# Design review: a minibinder for a DjlA N-terminal domain protein

The target is the co-chaperone DjlA N-terminal domain-containing protein from a Deltaproteobacteria bacterium.

Target sequence: MIDPARFREAIRTIHAGKLSEADAETIVAIMQMAVDADGREDPDEIQTFFAMGKALYELAGIDDSPTPTFAGDEEDDDRLRSLAGKLGTSTAKDLAYAVTFVMAVSDIDLAPEEGALVEKLQEALAITEDRASELASTISSAITPPA

Starting binder sequence: SQERRVVQQVLALIARLQDEGKSPEEIVARLREFVDAREGRADRDTLRLFDTLNRNFDAADSGQMSPFYVVLVLSARLVILDYALQQEELANN

Predicted structure:
């Protein structure tokens, strides 16, 4: 479960200004890979995907809601690298990492498959371990309980 | 609950080992020792948690996920689990 206001604040900290429509669509595609990673359709993960996708589209000036496309026939490292390579700026790459991290940690079943995906994404985006830790800390404000 | 206390103890152990400068590999090894020492006295919910933690430790051993990522992701997931367990306790009171 995420706090929409805190999520919006966190993503604006990571990506100042308008997100391109292409980057927003690419980030949503990467997030969907995380939803699909453990082979389960968890209603809570799907709800989180919609909430985060909507906030990303708002940052891009898109007034539609994201529509999930569940993985069809292929999910592999090549698709992840291809999507990661489409991101236009370093802050869009940072944002992709951060929101995918939230997807991975929102599943309290603690399944390792989503964590493994986040690691592969970090490598594909060429984000350092120190920066990955910083991004994880920044976005975790959106998943911590209200005070 | 025993499960929530274990979650808090694991988070505290991770934080302490990080403050001591231990590598992620050492932290994962210490977490496995923590679990092994307590399995014999664990209730049903805590045993399920331990089974899940062990799957993450096994992922590190097999190379599926680096120890750095085991620690990073587990830390975040356990904070969320602690919150969820707290909310269940409040809802039942």
């Amino acid at each position: 479960m995420i706090d929409p206001a805190r999520f919006r604040e966190a993503i604006r900290t990571i990506h100042a200004g308008k997100l391109s429509e292409a980057d927003a669509e690419t980030i949503v595609a990467i997030m969907q890979m995380a939803v699909d990673a453990d082979g389960r359709e968890d209603p809570d993960e799907i709800q989180t995907f919609f909430a985060m996708g909507k906030a990303l589209y708002e940052l891009a000036g898109i007034d539609d809601s994201p529509t999930p496309t569940f993985a069809g026939d292929e999910e592999d490292d090549d698709r992840l690298r291809s999507l990661a390579g489409k991101l236009g700026t370093s802050t869009a790459k940072d944002l992709a990492y951060a929101v995918t991290f939230v997807m991975a940690v929102s599943d309290i079943d603690l399944a390792p498959e989503e964590g493994a995906l986040v690691e592969k994404l970090q490598e594909a985006l060429a984000i350092t371990e120190d920066r990955a830790s910083e991004l994880a800390s920044t976005i975790s404000s959106a998943i911590t309980p209200p005070a | 609950s025993q499960e929530r206390r274990v979650v808090q103890q694991v988070l505290a152990l991770i934080a302490r080992l990080q403050d001591e400068g231990k590598s992620p590999e050492e932290i994962v090894a210490r977490l496995r020792e923590f679990v092994d020492a307590r399995e014999g006295r664990a209730d049903r919910d805590t045993l399920r948690l331990f089974d899940t933690l062990n799957r993450n430790f096994d992922a590190a051993d097999s190379g599926q996920m680096s120890p750095f990522y085991v620690v990073l992701v587990l830390s975040a997931r356990l904070v969320i689990l602690d919150y969820a367990l707290q909310q269940e306790e409040l809802a039942n009171n």

All structures and binding outcomes here are computed predictions, and none has been tested by experiment.

## The contacts with target Glu119 and Phe101

The first mutant is S66N. Binder Ser66, in the loop before helix 4, hydrogen bonds to target Glu119, using its backbone as well. Following S66N, the binder is predicted to bind much more weakly. Asn66 only grazes target Glu119 and Glu129, and binder Met65 loses target Pro112. Serine's short hydroxyl side chain probably lets the loop sit close enough to grip the carboxylate.

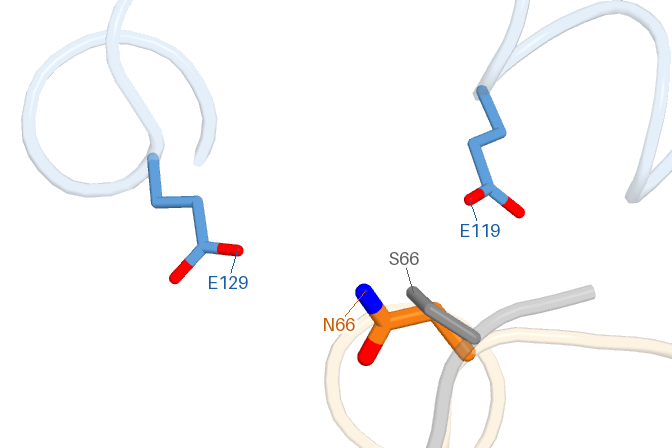
S66N near target Glu119 and Glu129, with the old side chain gray, the new one orange and target residues blue. Each close-up shows one of several predicted models, with close polar atoms joined by dashes; a bond that most other predictions lack is treated as absent in the text.

L72S and Y83F come together in helix 4, where Leu72 rests against target Phe101 and Tyr83 against target Pro145. Versus the parent sequence, this mutant is probably a far weaker binder. Phe83 keeps the proline contact, while Ser72 hardly reaches Phe101. The lost hydrophobic packing is the likelier cause, though the replacements are not separated.

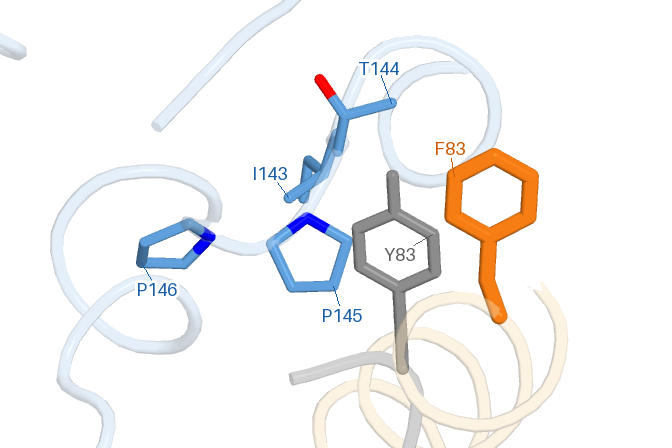
Y83F beside target Ile143, Thr144, Pro145 and Pro146.

L72M changes only the leucine that meets target Phe101. The binder with L72M is predicted to roughly match the parent sequence, which is retained. Met72 still lies against the ring, and its long, flexible, nonpolar side chain plausibly fills the same space.

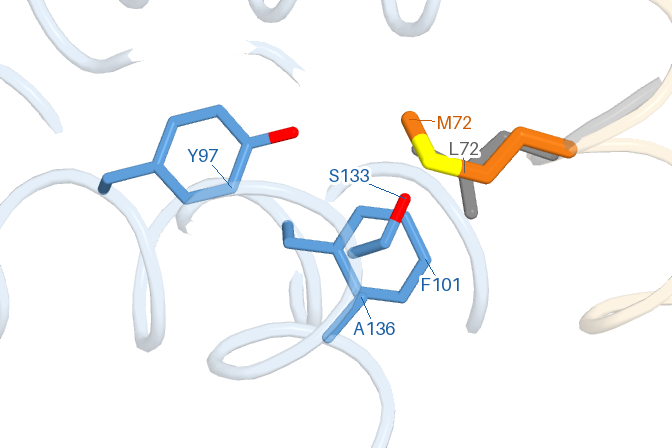
L72M among target Tyr97, Phe101, Ser133 and Ala136.

L72V puts valine at the same contact with target Phe101. With L72V in place, computed binding is much weaker than for the parent sequence. Val72 still touches the ring, so hydrophobic contact alone is not enough. Valine is shorter and branches next to the backbone, which may give a poorer fit and a less stable helix.

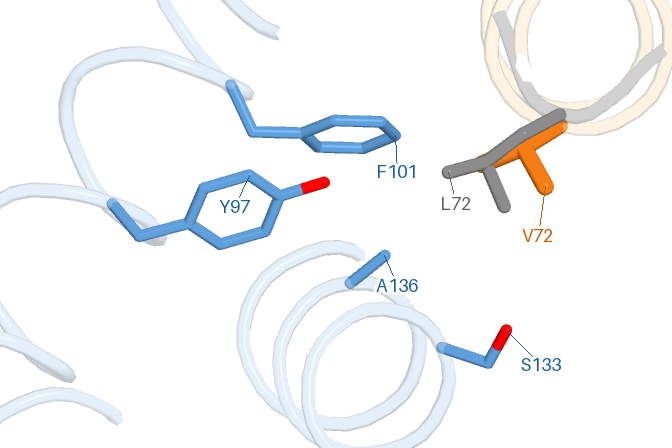
L72V with target Tyr97, Phe101, Ser133 and Ala136.

The next mutant combines S66H and Y69L. Binder Ser66 holds target Glu119, while Tyr69 in helix 4 hydrogen bonds to target Tyr97 and Gln122 and also lies against Val118 and Glu119. This mutant should bind far less avidly than the parent sequence. Leu69 touches target Gly115, Val118 and Glu119, but both positions lose their hydrogen bonds, and binder Thr52 and Asn56 release target Leu110. A new salt bridge from binder Arg55 to target Asp109 apparently cannot compensate.

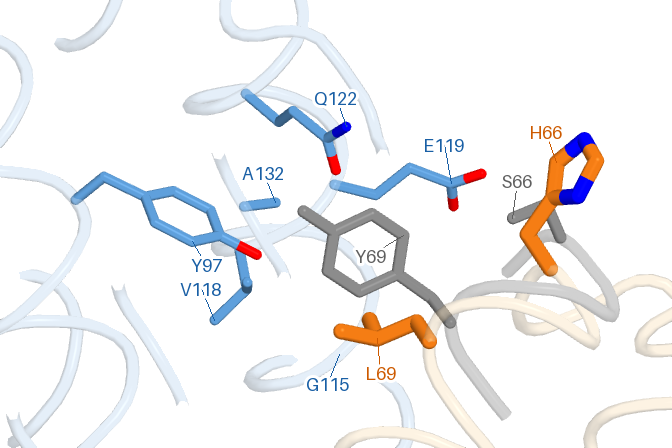
Y69L and S66H with target Tyr97, Gly115, Val118, Glu119, Gln122 and Ala132.

## Around target Ile108 and Leu110

L49D and L81V replace two peripheral leucines: Leu49 in helix 3 brushes target Leu110, and Leu81 in helix 4 brushes target Ile108. Following these replacements, predicted binding is far weaker. The mutant cannot be placed reliably on the target, so its contacts are unknown. Such light contacts hardly explain the loss, and the leucines may instead support the binder's own fold.

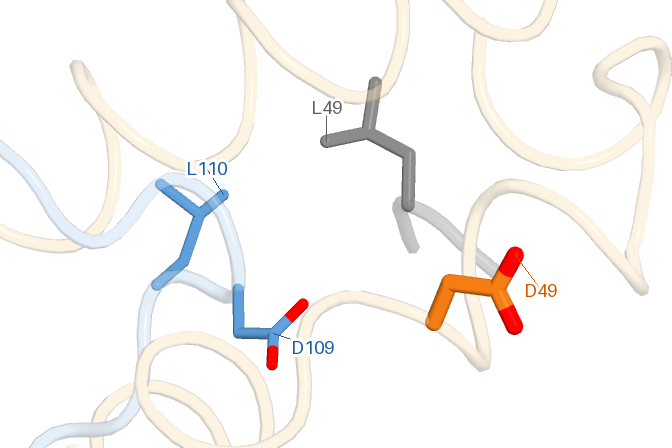
L49D, laid onto the earlier design's pose, near target Asp109 and Leu110.

D36E and N56W are tested together. Asp36 in helix 2 has no consistent contact with the target, while Asn56 in helix 3 hydrogen bonds to the backbone of target Leu110. Versus the parent sequence, this is probably a much weaker binder. Glu36 stays clear of the interface, and Trp56 keeps the hydrogen bond while covering target Leu110, Pro112 and Gly115. However, binder Arg77 loses target Val105 and its bonds to the Ala104 and Leu110 backbone. The large indole may crowd the site, but a contribution from D36E cannot be excluded.

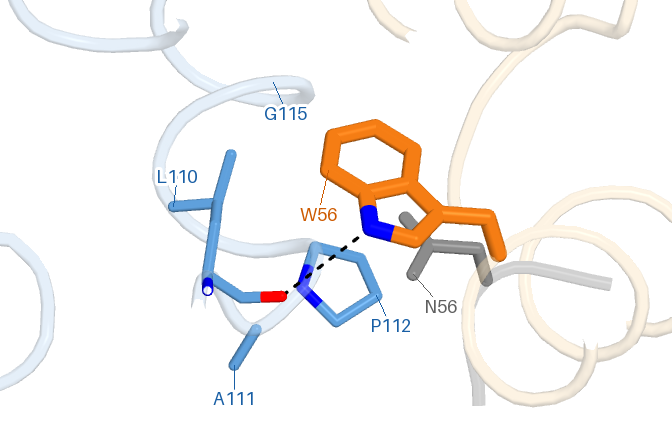
N56W against target Leu110, Ala111, Pro112 and Gly115.

I80E introduces a charge in helix 4, where Ile80 contacts target Val105, Ile108 and Ile143. The binder with I80E is expected to perform about as well as the parent sequence, which stays unchanged. Glu80 only skims target Met1, Val105, Ile143 and Thr144. Its carboxylate may be able to reach solvent, and the isoleucine's packing seems dispensable.

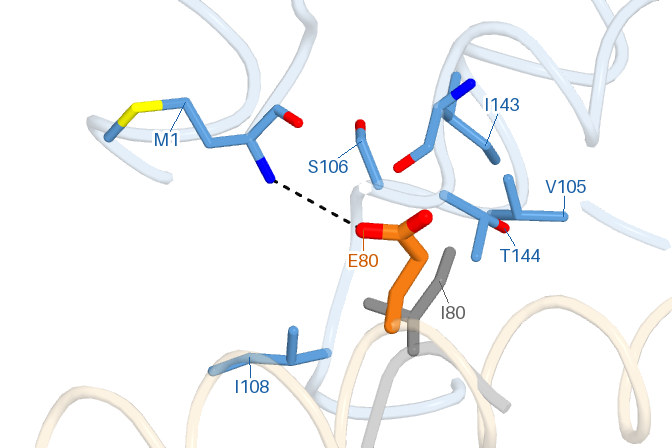
I80E with target Met1, Val105, Ser106, Ile108, Ile143 and Thr144.

L49Q alters just the helix 3 leucine that brushes target Leu110. With L49Q in place, modelled binding is far weaker than for the parent sequence. Again no dependable bound arrangement emerges. Even an uncharged polar residue is enough for this, suggesting that position 49 needs hydrophobic character, perhaps to hold the binder's helices together.

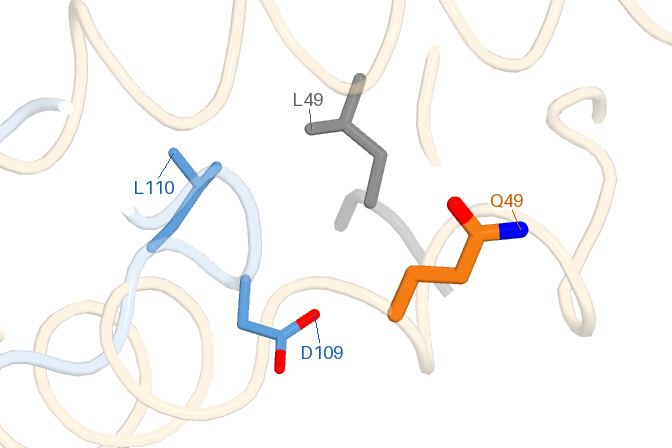
L49Q, superimposed on the earlier design's pose, near target Asp109 and Leu110.

L72I and L81Y change the helix 4 leucines that meet target Phe101 and, lightly, Ile108. This mutant should bind less avidly than the parent sequence. Ile72 keeps Phe101 and Tyr81 settles against Ile108, but binder Met65, Tyr69 and Ile80 lose packing with target Ala116, Tyr97 and Ile108, respectively. Isoleucine's valine-like branching or the bulkier tyrosine could be shifting the helix.

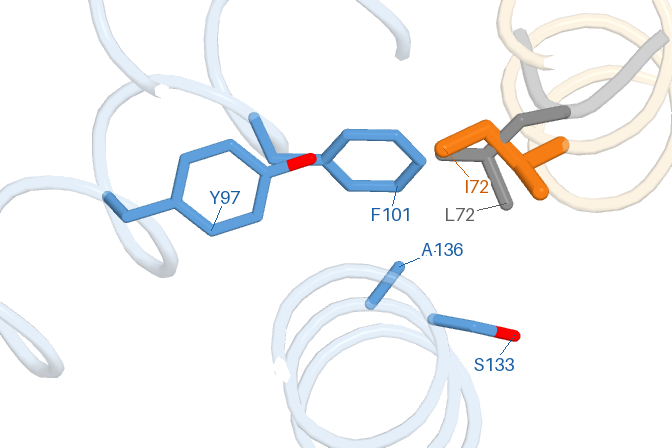
L72I near target Tyr97, Phe101, Ser133 and Ala136.

## The face from target Phe101 to Glu119

M65N and S66H alter adjacent loop residues. Met65 lies across target Pro112, Gly115 and Ala116, and Ser66 bonds to target Glu119. Following this pair, the binder is predicted to bind much more weakly. Both new residues make only glancing contact, and binder Tyr69 loses target Tyr97. The loop probably suffers from giving up a nonpolar cover and a polar anchor at once, though their shares are unknown.

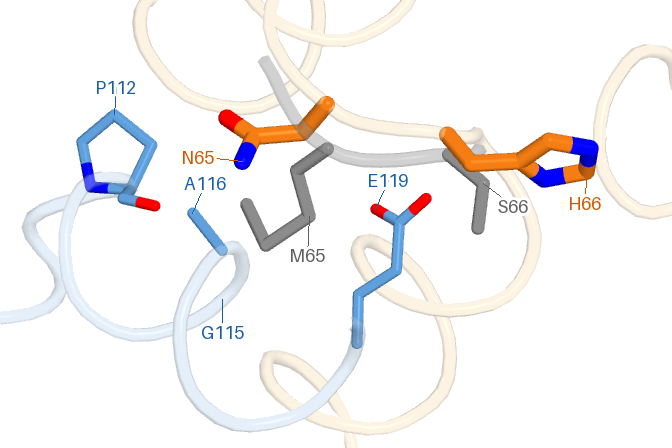
M65N and S66H beside target Pro112, Gly115, Ala116 and Glu119.

V73I enlarges a helix 4 residue that only just reaches target Phe101, Val105 and Gly115. Versus the parent sequence, this is probably an equally good binder, and the replacement is not kept. Ile73 makes firmer contact with the same residues. There seems to be room for the extra carbon, but little reward for filling it.

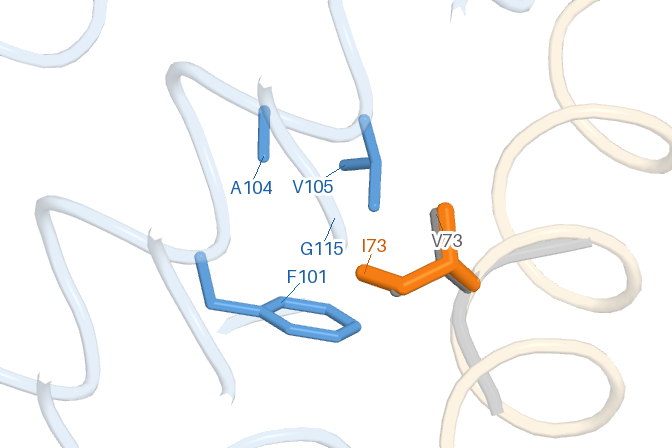
V73I among target Phe101, Ala104, Val105 and Gly115.

A59E and L74W replace Ala59 in helix 3, which sits against target Pro112, and Leu74 in helix 4, which grazes target Leu110. The binder with both is predicted to underperform the parent sequence by a wide margin. Glu59 still meets the proline, while Trp74 has no lasting target contact. Binder Thr52 and Asn56 lose target Leu110, and Met65 loses Pro112. Either larger side chain could be displacing helix 3, and added negative charge may suit this acidic stretch of the target poorly.

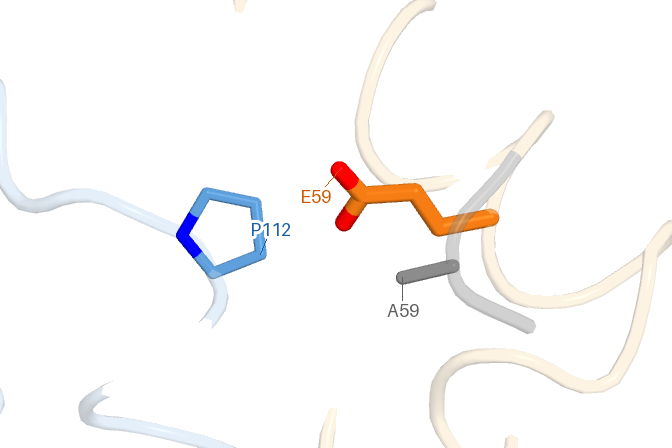
A59E next to target Pro112.

L72A trims the side chain facing target Phe101 to a methyl group. With L72A in place, computed binding is much weaker than for the parent sequence. Ala72 makes no consistent contact, and binder Phe68, Tyr69 and Ala76 lose packing with target Glu129, Tyr97 and Phe101, respectively. Leucine therefore appears to help seat this whole stretch of helix 4.

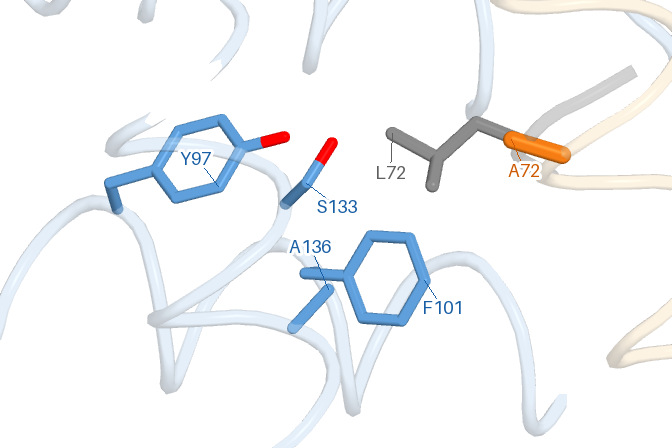
L72A with target Tyr97, Phe101, Ser133 and Ala136.

## The target's Leu110 loop and the binder's helices 3 and 4

N56F replaces the helix 3 asparagine that hydrogen bonds to the backbone of target Leu110. The N56F mutant should bind more avidly than the parent sequence, and it becomes the new parent. Phe56 gives up the bond and spreads over target Leu110, Ala111 and Pro112. Binder Arg55 gains Pro112 and Leu72 gains target Ser133 and Ala136, although some contacts fade, including binder Thr52 with Leu110. A phenyl ring seems to suit this nonpolar patch. Tryptophan may have been too large, but that comparison is clouded by D36E.

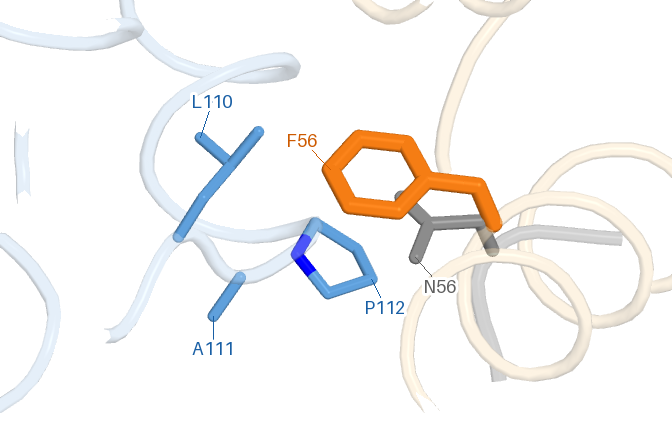
N56F against target Leu110, Ala111 and Pro112.

L72H and Y83M are made on this new parent. Leu72 now contacts target Phe101, Ser133 and Ala136, while Tyr83 lies against target Thr144 and Pro145 and hydrogen bonds to target Arg6. Following these replacements, predicted binding is weaker. His72 keeps Phe101 and bonds to target Tyr97, but leaves Ser133 and Ala136. Met83 retains the packing and adds target Ile143, without the Arg6 bond. A polar ring may fit leucine's site poorly, though either replacement could be responsible.

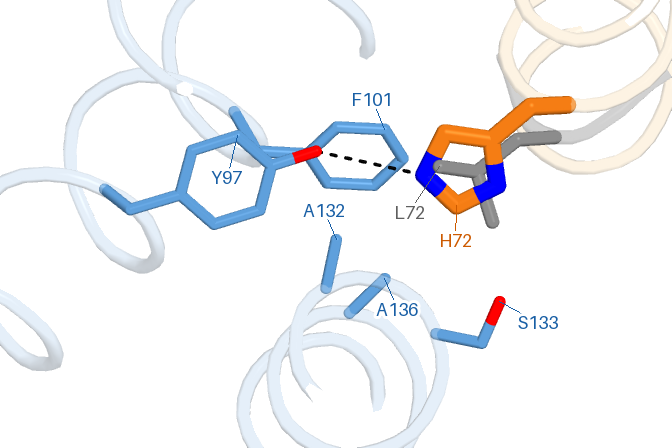
L72H among target Tyr97, Phe101, Ala132, Ser133 and Ala136.

T52I changes a helix 3 residue that now only brushes target Leu110. Versus the parent sequence, it is probably an equally good binder, and Thr52 stays. Ile52 is just as marginal, so the added hydrophobicity likely has little to bury itself against. Binder Tyr83 loses its bond to target Arg6 at no evident cost.

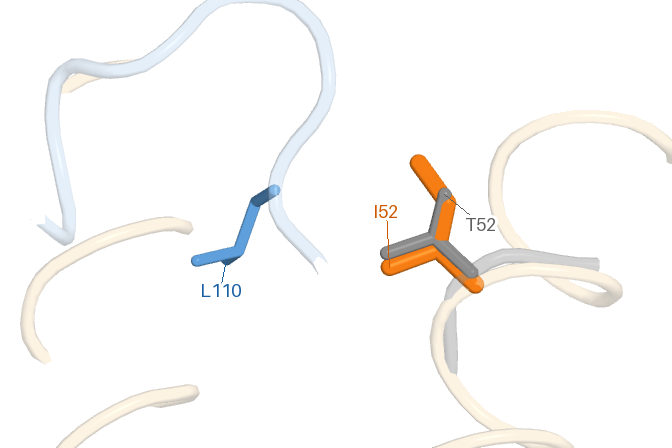
T52I near target Leu110.

L72I returns, this time with R77N. Leu72 contacts target Phe101, Ser133 and Ala136, and Arg77, also in helix 4, leans on target Leu110 and hydrogen bonds to the backbone of target Val105, Asp107 and Ile108. The binder with both is expected to underperform the parent sequence. Asn77 keeps these contacts except the Ile108 bond, while Ile72 keeps only Phe101. Both mutants carrying L72I decline, which casts suspicion on isoleucine's shape without isolating it.

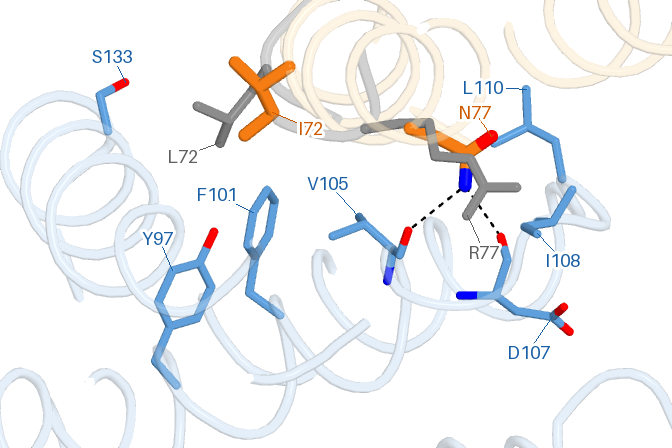
R77N and L72I with target Tyr97, Phe101, Val105, Asp107, Ile108, Leu110 and Ser133.

A76G and R77Y change neighbors in helix 4. Ala76 touches target Phe101, and Arg77 contacts target Leu110 and bonds to the nearby backbone. With both in place, modelled binding is stronger than for the parent sequence, and the pair is carried forward. Tyr77 drops the hydrogen bonds and lies against target Val105 and Leu110, while Gly76 only skims target Phe101, Val105 and Ser140. Binder Val73 gains target Gly115, and Val79 takes over target Thr144 from Ile80. The ring may suit the nonpolar surface, and glycine may allow a closer approach, but neither can be credited alone.

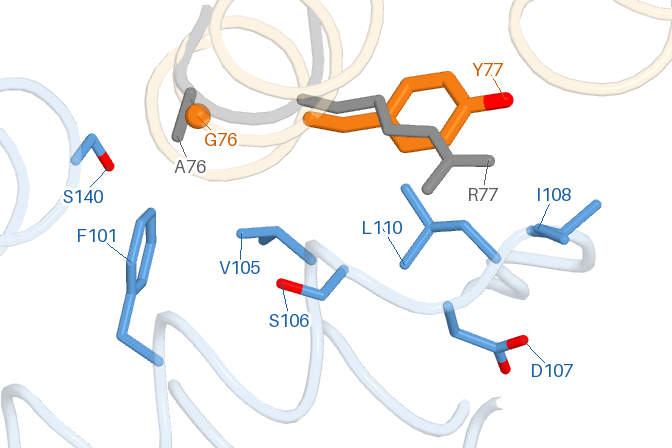
R77Y and A76G with target Phe101, Val105, Ser106, Asp107, Ile108, Leu110 and Ser140.

## What the target asks of a binder

The best design carries N56F, A76G and R77Y. Its modelled interface is confident, and it is predicted to bind far more strongly than the starting binder.

Final binder sequence: SQERRVVQQVLALIARLQDEGKSPEEIVARLREFVDAREGRADRDTLRLFDTLNRFFDAADSGQMSPFYVVLVLSGYLVILDYALQQEELANN

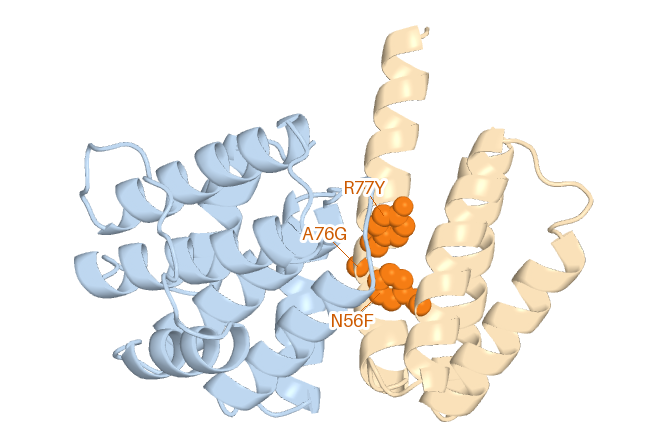
The whole final complex, with the target pale blue, the binder pale orange and side chains that differ from the start as orange spheres.

The predictions favor aromatic cover for the target's nonpolar surface around Val105, Leu110 and Pro112, even at the expense of hydrogen bonds to its backbone. Phenylalanine at binder position 56 has the clearest support, while Tyr77 is supported only together with Gly76. Against target Phe101, they favor leucine at binder position 72, with methionine an equivalent in the starting design.

They also favor keeping binder Ser66 bonded to target Glu119. Binder Met65, over target Pro112 and Ala116, and Tyr69, bonded to target Tyr97 and Gln122, look worth preserving too, although each was replaced only alongside Ser66. The tested replacements at binder positions 52, 73 and 80 make little predicted difference.

The changes to avoid, on these predictions, are larger residues at binder position 66, short side chains at 72 and probably isoleucine or histidine there, and polar residues at 49, where leucine seems to matter despite hardly meeting the target.